Reading a nanobody interface on Radial spoke head 14 homolog

The target is Radial spoke head 14 homolog from Percomorphaceae fishes, possibly just one domain of it.

Target sequence: PEHPQNQREDSYLILMDPNRAPVAFGRRAVPQLFEQLQVQDPAHKVRALTSLCDLVHDPERLYQTVTGGFLEQLQVQLQDEDDAVRSKTCELLHLVMNHSIGR

The binder is a 125-residue nanobody, and both chains are numbered sequentially rather than by an antibody scheme.

Starting nanobody: QVQLQESGGGTVQPGGSLKLSCSAAPEDTEFLRGMGWFRQAPGQEREFVAGIYLDTGNTYYADSVKGRFTISRDNAMNAVYLQMNSVKAEDTAVYYCAALRLYLQISRPKNYAYWGQGTQVTVSS

The two are predicted to dock like this:
């Protein structure tokens, strides 16, 4: 996928990938995706988690996820009744842990 | 430990309006993810009325109150309000404020870590 350094605008309104959820601008991006995990069906949850996986490659978004208490939230998602949600949650957690500890 | 204080309950005529408030210490609100209002009438289960996720500002309402009740918060996030308009007899209940520590489904009472003591709303006819 296209990933220019001005991706902020590309991520917000023109995300047409059916495997990903739309991403809000700025500080609301991460919280809104976590909120969607609580109000959407399993397919939508997987798309939100996939977008989170993309976001945590950005150091600023990774920092927001770690310092904002969202790691505890991911433990909740590991208990989701849907297998795909649990699997994508594990993938996200793996990404966060690898980036956070400098691996 | 978060302490939630409700206020604003009382008696109101059918068709009237009432505003409930729920406050917490400012340092407590920094780690909360959401706040909600629930109500319980005698002999009934506690039911969801309205909720707001604090980071996003998104609001949610039970079908029975949509269009009549509005949940809001102040700019400092120290208080959450429930504006009750066009009240009906069936709105008579004890109203509870509650707070989420995690992003969990906003309509489920079991998801809320902190609860106020409740404030009585009576719609007299």
């Amino acid at each position: 996928p296209e990933h220019p350094q001005n991706q902020r605008e590309d991520s917000y309104l023109i995300l047409m990938d059916p495997n990903r959820a739309p991403v809000a601008f700025g500080r609301r991006a991460v919280p809104q995706l976590f909120e969607q995990l609580q109000v959407q069906d399993p397919a939508h949850k997987v798309r939100a988690l996939t977008s989170l996986c993309d976001l945590v490659h950005d150091p600023e978004r990774l920092y927001q996820t770690v310092t904002g208490g969202f790691l505890e939230q991911l433990q909740v998602q590991l208990q989701d009744e849907d297998d795909a949600v649990r699997s994508k949650t594990c993938e996200l957690l793996h990404l966060v842990m690898n980036h956070s500890i400098g691996r | 430990q978060v302490q939630l204080q409700e206020s604003g309950g009382g008696t109101v005529q059918p068709g009237g309006s009432l505003k409930l408030s729920c406050s917490a210490a400012p340092e407590d609100t920094e780690f909360l993810r959401g706040m909600g209002w629930f109500r319980q009438a005698p002999g009934q289960e506690r039911e969801f009325v309205a909720g707001i996720y604090l980071d996003t500002g998104n609001t949610y309402y039970a079908d029975s109150v949509k269009g009549r009740f509005t949940i809001s918060r102040d700019n400092a996030m120290n208080a959450v309000y429930l504006q009750m308009n066009s009240v009906k007899a069936e709105d008579t209940a004890v109203y509870y404020c509650a707070a989420l520590r995690l992003y969990l489904q906003i309509s489920r009472p079991k998801n809320y870590a902190y609860w106020g003591q409740g404030t009585q709303v009576t719609v007299s006819s």

The site is mostly helical, spanning target residues Arg28 to Gln40 and Phe70 to Val76. The nanobody's CDR2 loop lies by the first stretch, while CDR3 reaches both. Every structure and binding outcome here is computed, not measured. Each mutant is made from, and compared with, the best design so far, called the reference.

1. Up, down, or flat: how does Tyr53Phe in CDR2 affect binding? Result: up, by prediction, and it becomes the reference. Tyr53 rests against target Glu35, and Phe53 adds contact with Gln38. Without its hydroxyl, the ring may sit more easily against those side chains' carbon stems. Binder Gln105 also gains a hydrogen bond to target Gln40.

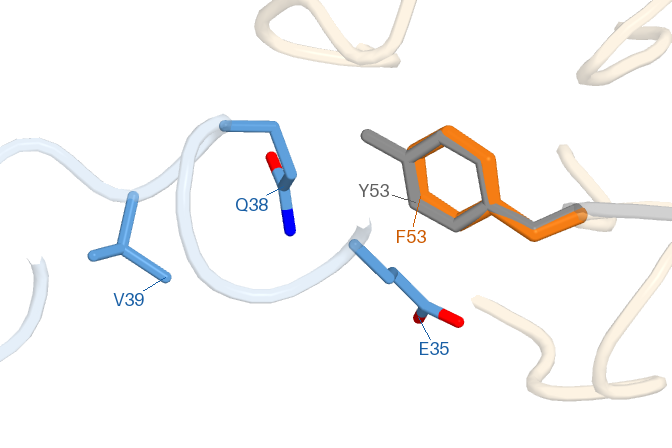
Tyr53Phe near target Glu35, Gln38 and Val39, with the old side chain gray, the new one orange and target residues blue. Here and below, any dashes link polar atoms that lie close in one sampled model; the text follows the consensus of the predictions, so the two can differ.

2. Would you expect Leu102Tyr in CDR3 to loosen the binder's hold? Result: yes, the predicted hold loosens sharply. Leu102 nestles against target Glu72, Gln73 and Val76, but the mutant cannot be placed reliably. The larger ring may not fit in this setting.

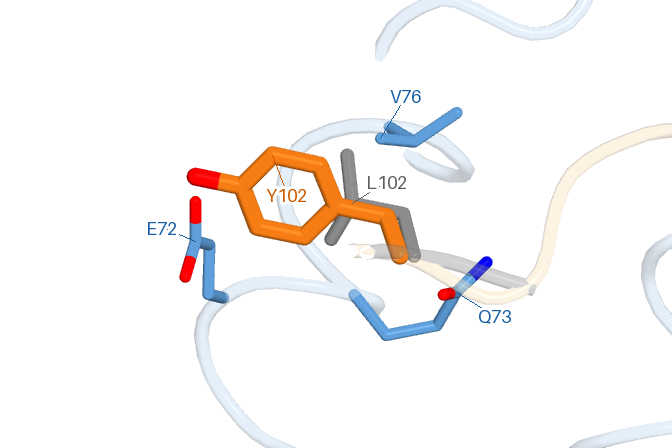
Leu102Tyr overlaid on the reference pose, with target Glu72, Gln73 and Val76.

3. In which direction does Asp55Phe in CDR2 push binding? Result: upward in the model, so Phe55 is kept. Both side chains touch target Pro31, but an aromatic face probably suits proline's nonpolar ring better than a charged carboxylate does.

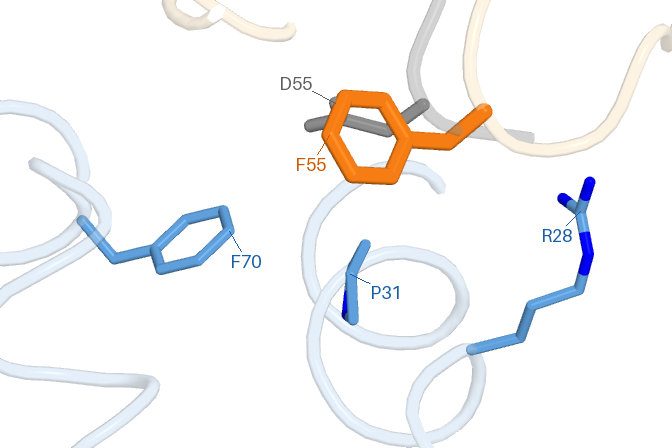
Asp55Phe with target Arg28, Pro31 and Phe70.

4. How does Leu104Pro in CDR3 change affinity? Result: predicted affinity falls steeply. Leu104 only grazes target Gln38 and Val76, yet the mutant has no dependable pose. Proline restricts the backbone, so a distorted loop is a plausible cause.

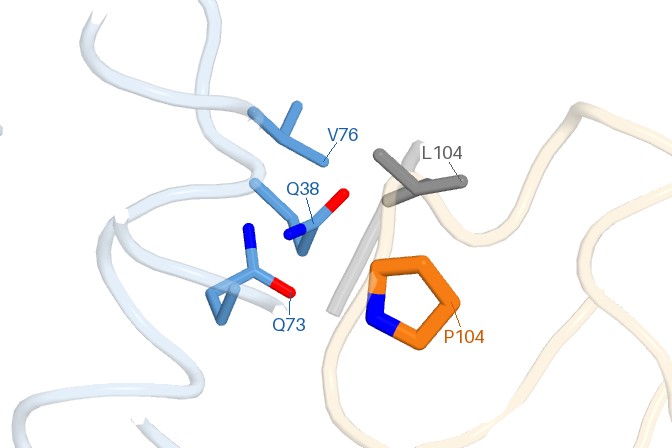
Leu104Pro with target Gln38, Gln73 and Val76.

5. How would Gln105Asp in CDR3 change engagement with the target? Result: modelled engagement stays about level, and Gln105 remains. Glutamine hydrogen-bonds to target Gln40, whereas the shorter aspartate just brushes Gln38 and Gln40. That bond appears dispensable.

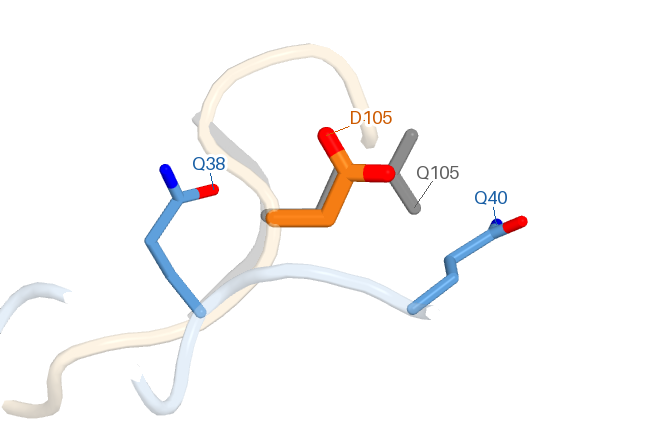
Gln105Asp with target Gln38 and Gln40.

6. Do Tyr103Arg and Leu104Tyr together send binding up, down, or leave it flat? Result: far down, as computed. Binder Tyr103 lies against target Phe34, Glu35, Phe70 and Gln73, and the mutant has no trustworthy placement. Arginine may suit that partly aromatic patch poorly, but the bulkier residue at 104 could also be responsible.

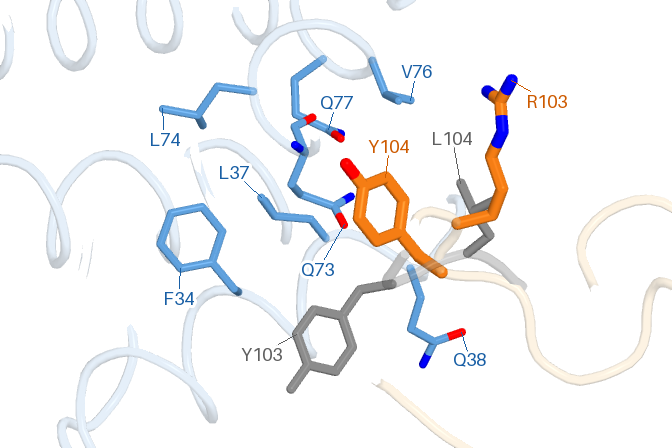
Tyr103Arg and Leu104Tyr overlaid on the reference pose, near target Phe34, Gln38, Gln73 and Val76.

7. Would Arg33Tyr in CDR1 loosen the hold? Result: yes, the model loosens it greatly. Binder Arg33 hydrogen-bonds to the backbone of target Gly68 and Gly69 and leans on Phe70. Tyrosine lacks arginine's flexible reach and charged tip, which may explain why no convincing pose emerges.

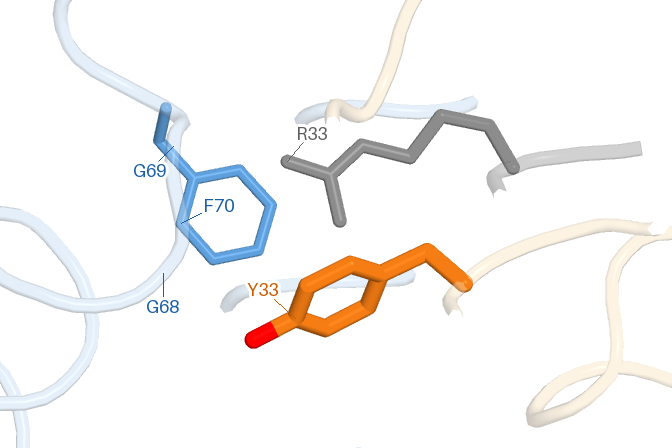
Arg33Tyr with target Gly68, Gly69 and Phe70.

8. Which way does the reversal Phe53Tyr push binding? Result: downward, by prediction. Tyrosine keeps the contacts with target Glu35 and Gln38 and even adds a hydrogen bond to Gln38. That bond may not repay the cost of stripping water from the hydroxyl.

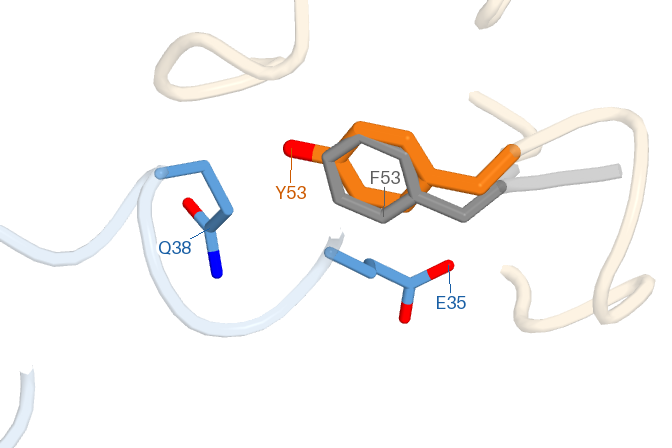
Phe53Tyr with target Glu35 and Gln38.

9. How do Phe53Ile and Tyr60Gln, in and beside CDR2, change affinity? Result: they are expected to lower it substantially. Ile53 touches target Gln38 but loses Glu35, and Gln60 gives up tyrosine's faint contact with both. The binder shifts, and its Arg33 leaves target Gly68, Gly69 and Phe70. Neither replacement can be blamed alone.

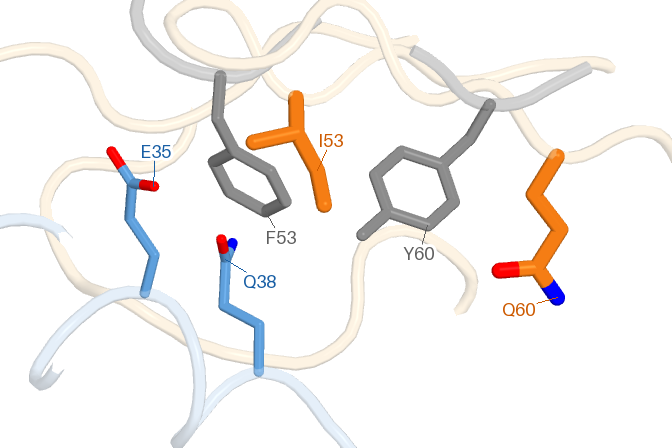
Phe53Ile and Tyr60Gln with target Glu35 and Gln38.

10. How would Phe53Tyr with Gln105Gly change engagement? Result: predicted engagement weakens drastically. Phe53 meets target Glu35 and Gln38, and Gln105 meets Gln40, but the mutant's position is uncertain. Tyr53 alone costs less, so glycine probably adds to the damage, perhaps by making CDR3 too flexible.

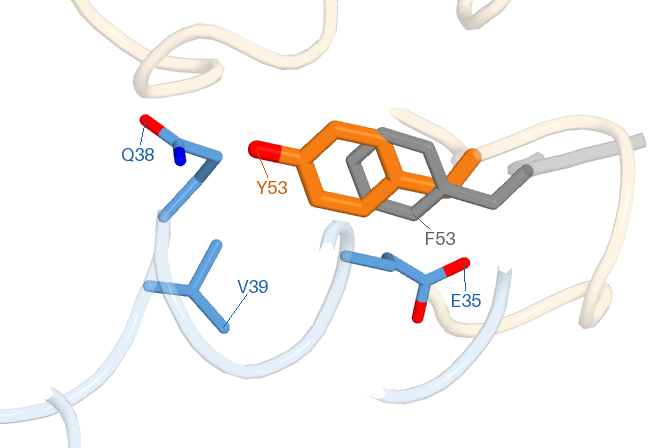
Phe53Tyr with target Glu35, Gln38 and Val39.

11. Up, down, or flat for Phe31Leu in CDR1? Result: essentially flat in the model, so the reference stands. Neither side chain makes lasting contact with the target, consistent with the lack of effect.

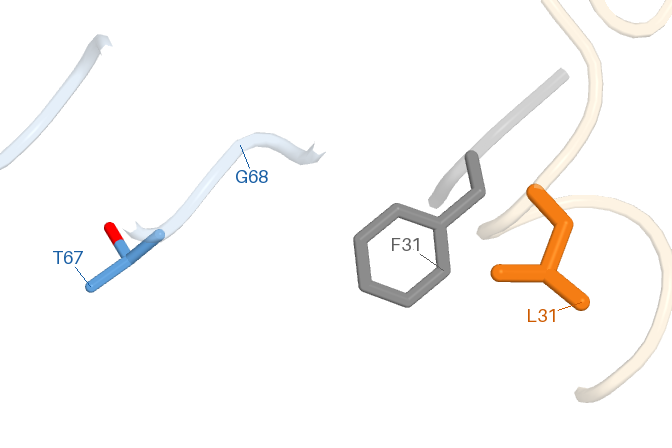
Phe31Leu with target Thr67 and Gly68.

12. Would you expect Phe53Tyr with Phe55Ala to loosen the hold? Result: yes, it is predicted to loosen. Tyr53 keeps target Glu35 but loses Gln38, while Ala55 still touches Pro31 with far less surface to offer. Because Tyr53 is unfavorable by itself, alanine's share is unclear.

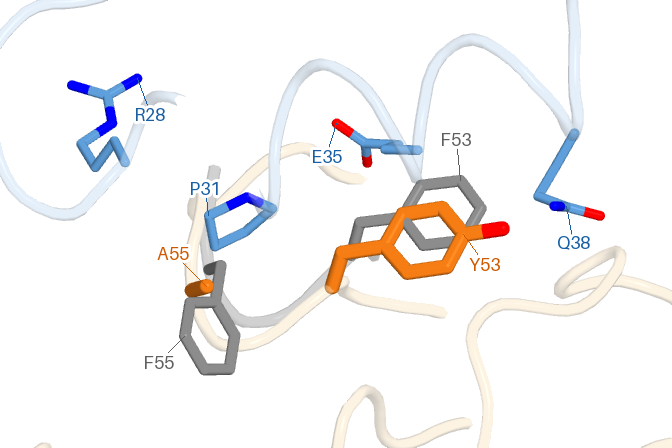
Phe53Tyr and Phe55Ala with target Arg28, Pro31, Glu35 and Gln38.

13. In which direction does Phe53Leu push binding? Result: nowhere much; computed binding stays put, and Phe53 stays too. Leucine covers the same target residues, Glu35 and Gln38, while nearby contacts are both gained and lost. An aromatic ring seems unnecessary here.

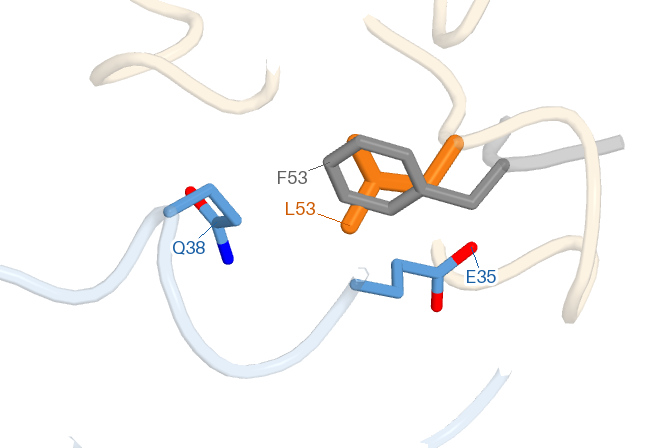
Phe53Leu with target Glu35 and Gln38.

14. How do Phe53Gly and Leu102Tyr together change affinity? Result: they raise predicted affinity, and both enter the reference. Gly53 only skims target Glu35 and Gln38, while Tyr102 keeps leucine's contacts with Glu72, Gln73 and Val76 and adds a hydrogen bond to Glu72. Binder Arg33 leaves target Gly68, Gly69 and Phe70. Its backbone now bonds to target Gln38, and that of binder Leu54 to target Glu35.

Removing the ring at 53 may let the loops settle differently and accommodate the tyrosine that fares so poorly in mutant 2. However, Phe55 has also arrived since then, and Gly53 is never tested alone.

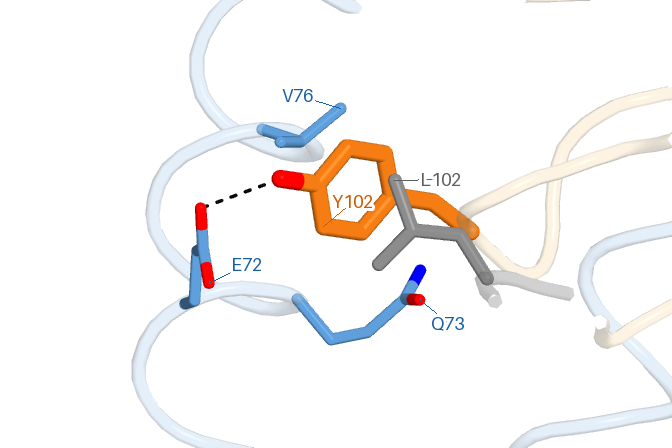
Leu102Tyr with target Glu72, Gln73 and Val76.

15. How would Gly34Leu in CDR1 with Leu104His in CDR3 change engagement? Result: it weakens severely in the model, leaving no credible pose. Binder Gly34 sits at the edge of target Gln38, and Leu104 rests on Val76. Crowding at 34 or a polar ring against valine could each explain the loss.

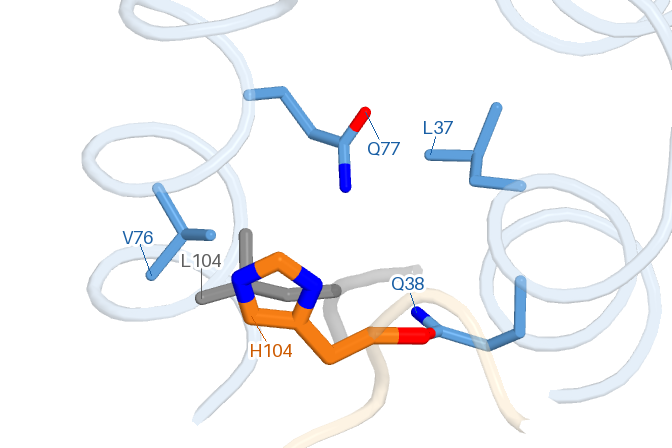
Leu104His with target Leu37, Gln38, Val76 and Gln77.

16. Does Phe31Ile move binding up, down, or leave it flat? Result: up, as predicted, and Ile31 is carried forward. Neither residue steadily touches the target, so direct contacts do not explain the gain. A backbone hydrogen bond appears between binder Gln105 and target Leu37, suggesting an indirect effect.

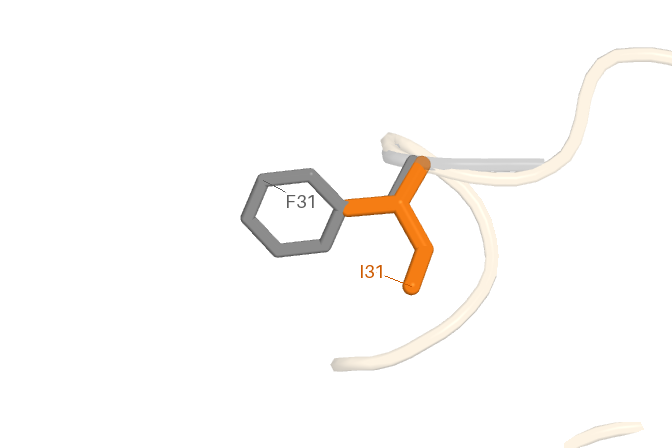
Phe31Ile, with no target residue close enough to draw.

17. Would Phe55Met loosen the hold? Result: yes, the computed hold loosens. Phe55 lies against target Arg28, Pro31 and Gln32. Methionine keeps the backbone bond to Glu35 but trades contact with Arg28 for Glu35, and binder Gln105 loses its bond to target Leu37. A broad, rigid ring seems to cover this surface better than a flexible chain.

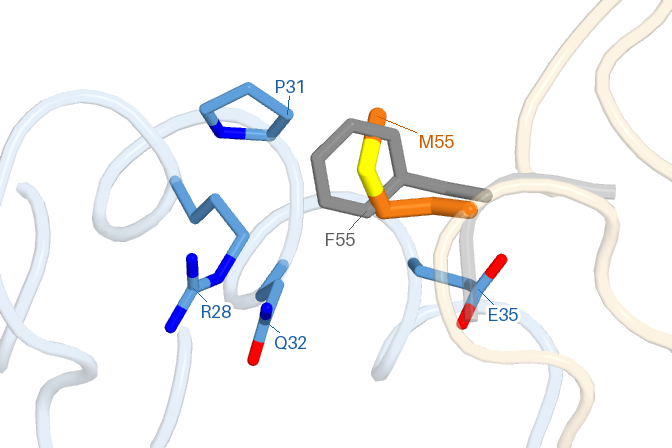
Phe55Met with target Arg28, Pro31, Gln32 and Glu35.

The best design overall is mutant 16, carrying Phe31Ile, Tyr53Gly, Asp55Phe and Leu102Tyr. It is predicted to bind far better than the starting nanobody, with a confidently modelled interface.

Final nanobody: QVQLQESGGGTVQPGGSLKLSCSAAPEDTEILRGMGWFRQAPGQEREFVAGIGLFTGNTYYADSVKGRFTISRDNAMNAVYLQMNSVKAEDTAVYYCAALRYYLQISRPKNYAYWGQGTQVTVSS

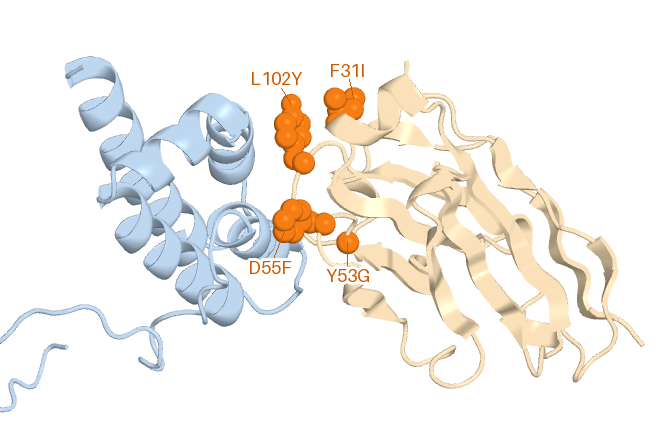
The final complex, with the target pale blue, the binder pale orange and side chains changed from the start as orange spheres.

What does this target want? The predictions favor phenylalanine at binder position 55 over target Pro31, and close backbone hydrogen bonding from CDR2 to target Glu35 and from CDR3 to target Leu37 and Gln38. In CDR3, they support keeping aromatic Tyr103 against target Phe34 and Phe70, and nonpolar Leu104 on target Val76. Binder Arg101 and Arg108 form salt bridges with target Glu72 and Glu81, though neither is tested by replacement.

Some preferences depend on context. Tyr102 is favored in the company of Gly53 and Phe55, while phenylalanine or leucine serves at 53 alongside Leu102. Ile31 helps the final design without steadily touching the target.

The predictions argue against tyrosine at binder positions 33 and 53, aspartate or methionine at 55, and proline at 104. Arg103, Tyr104, His104, Leu34, Ile53, Gln60 and Gly105 also warrant caution, although each appears only in a paired replacement.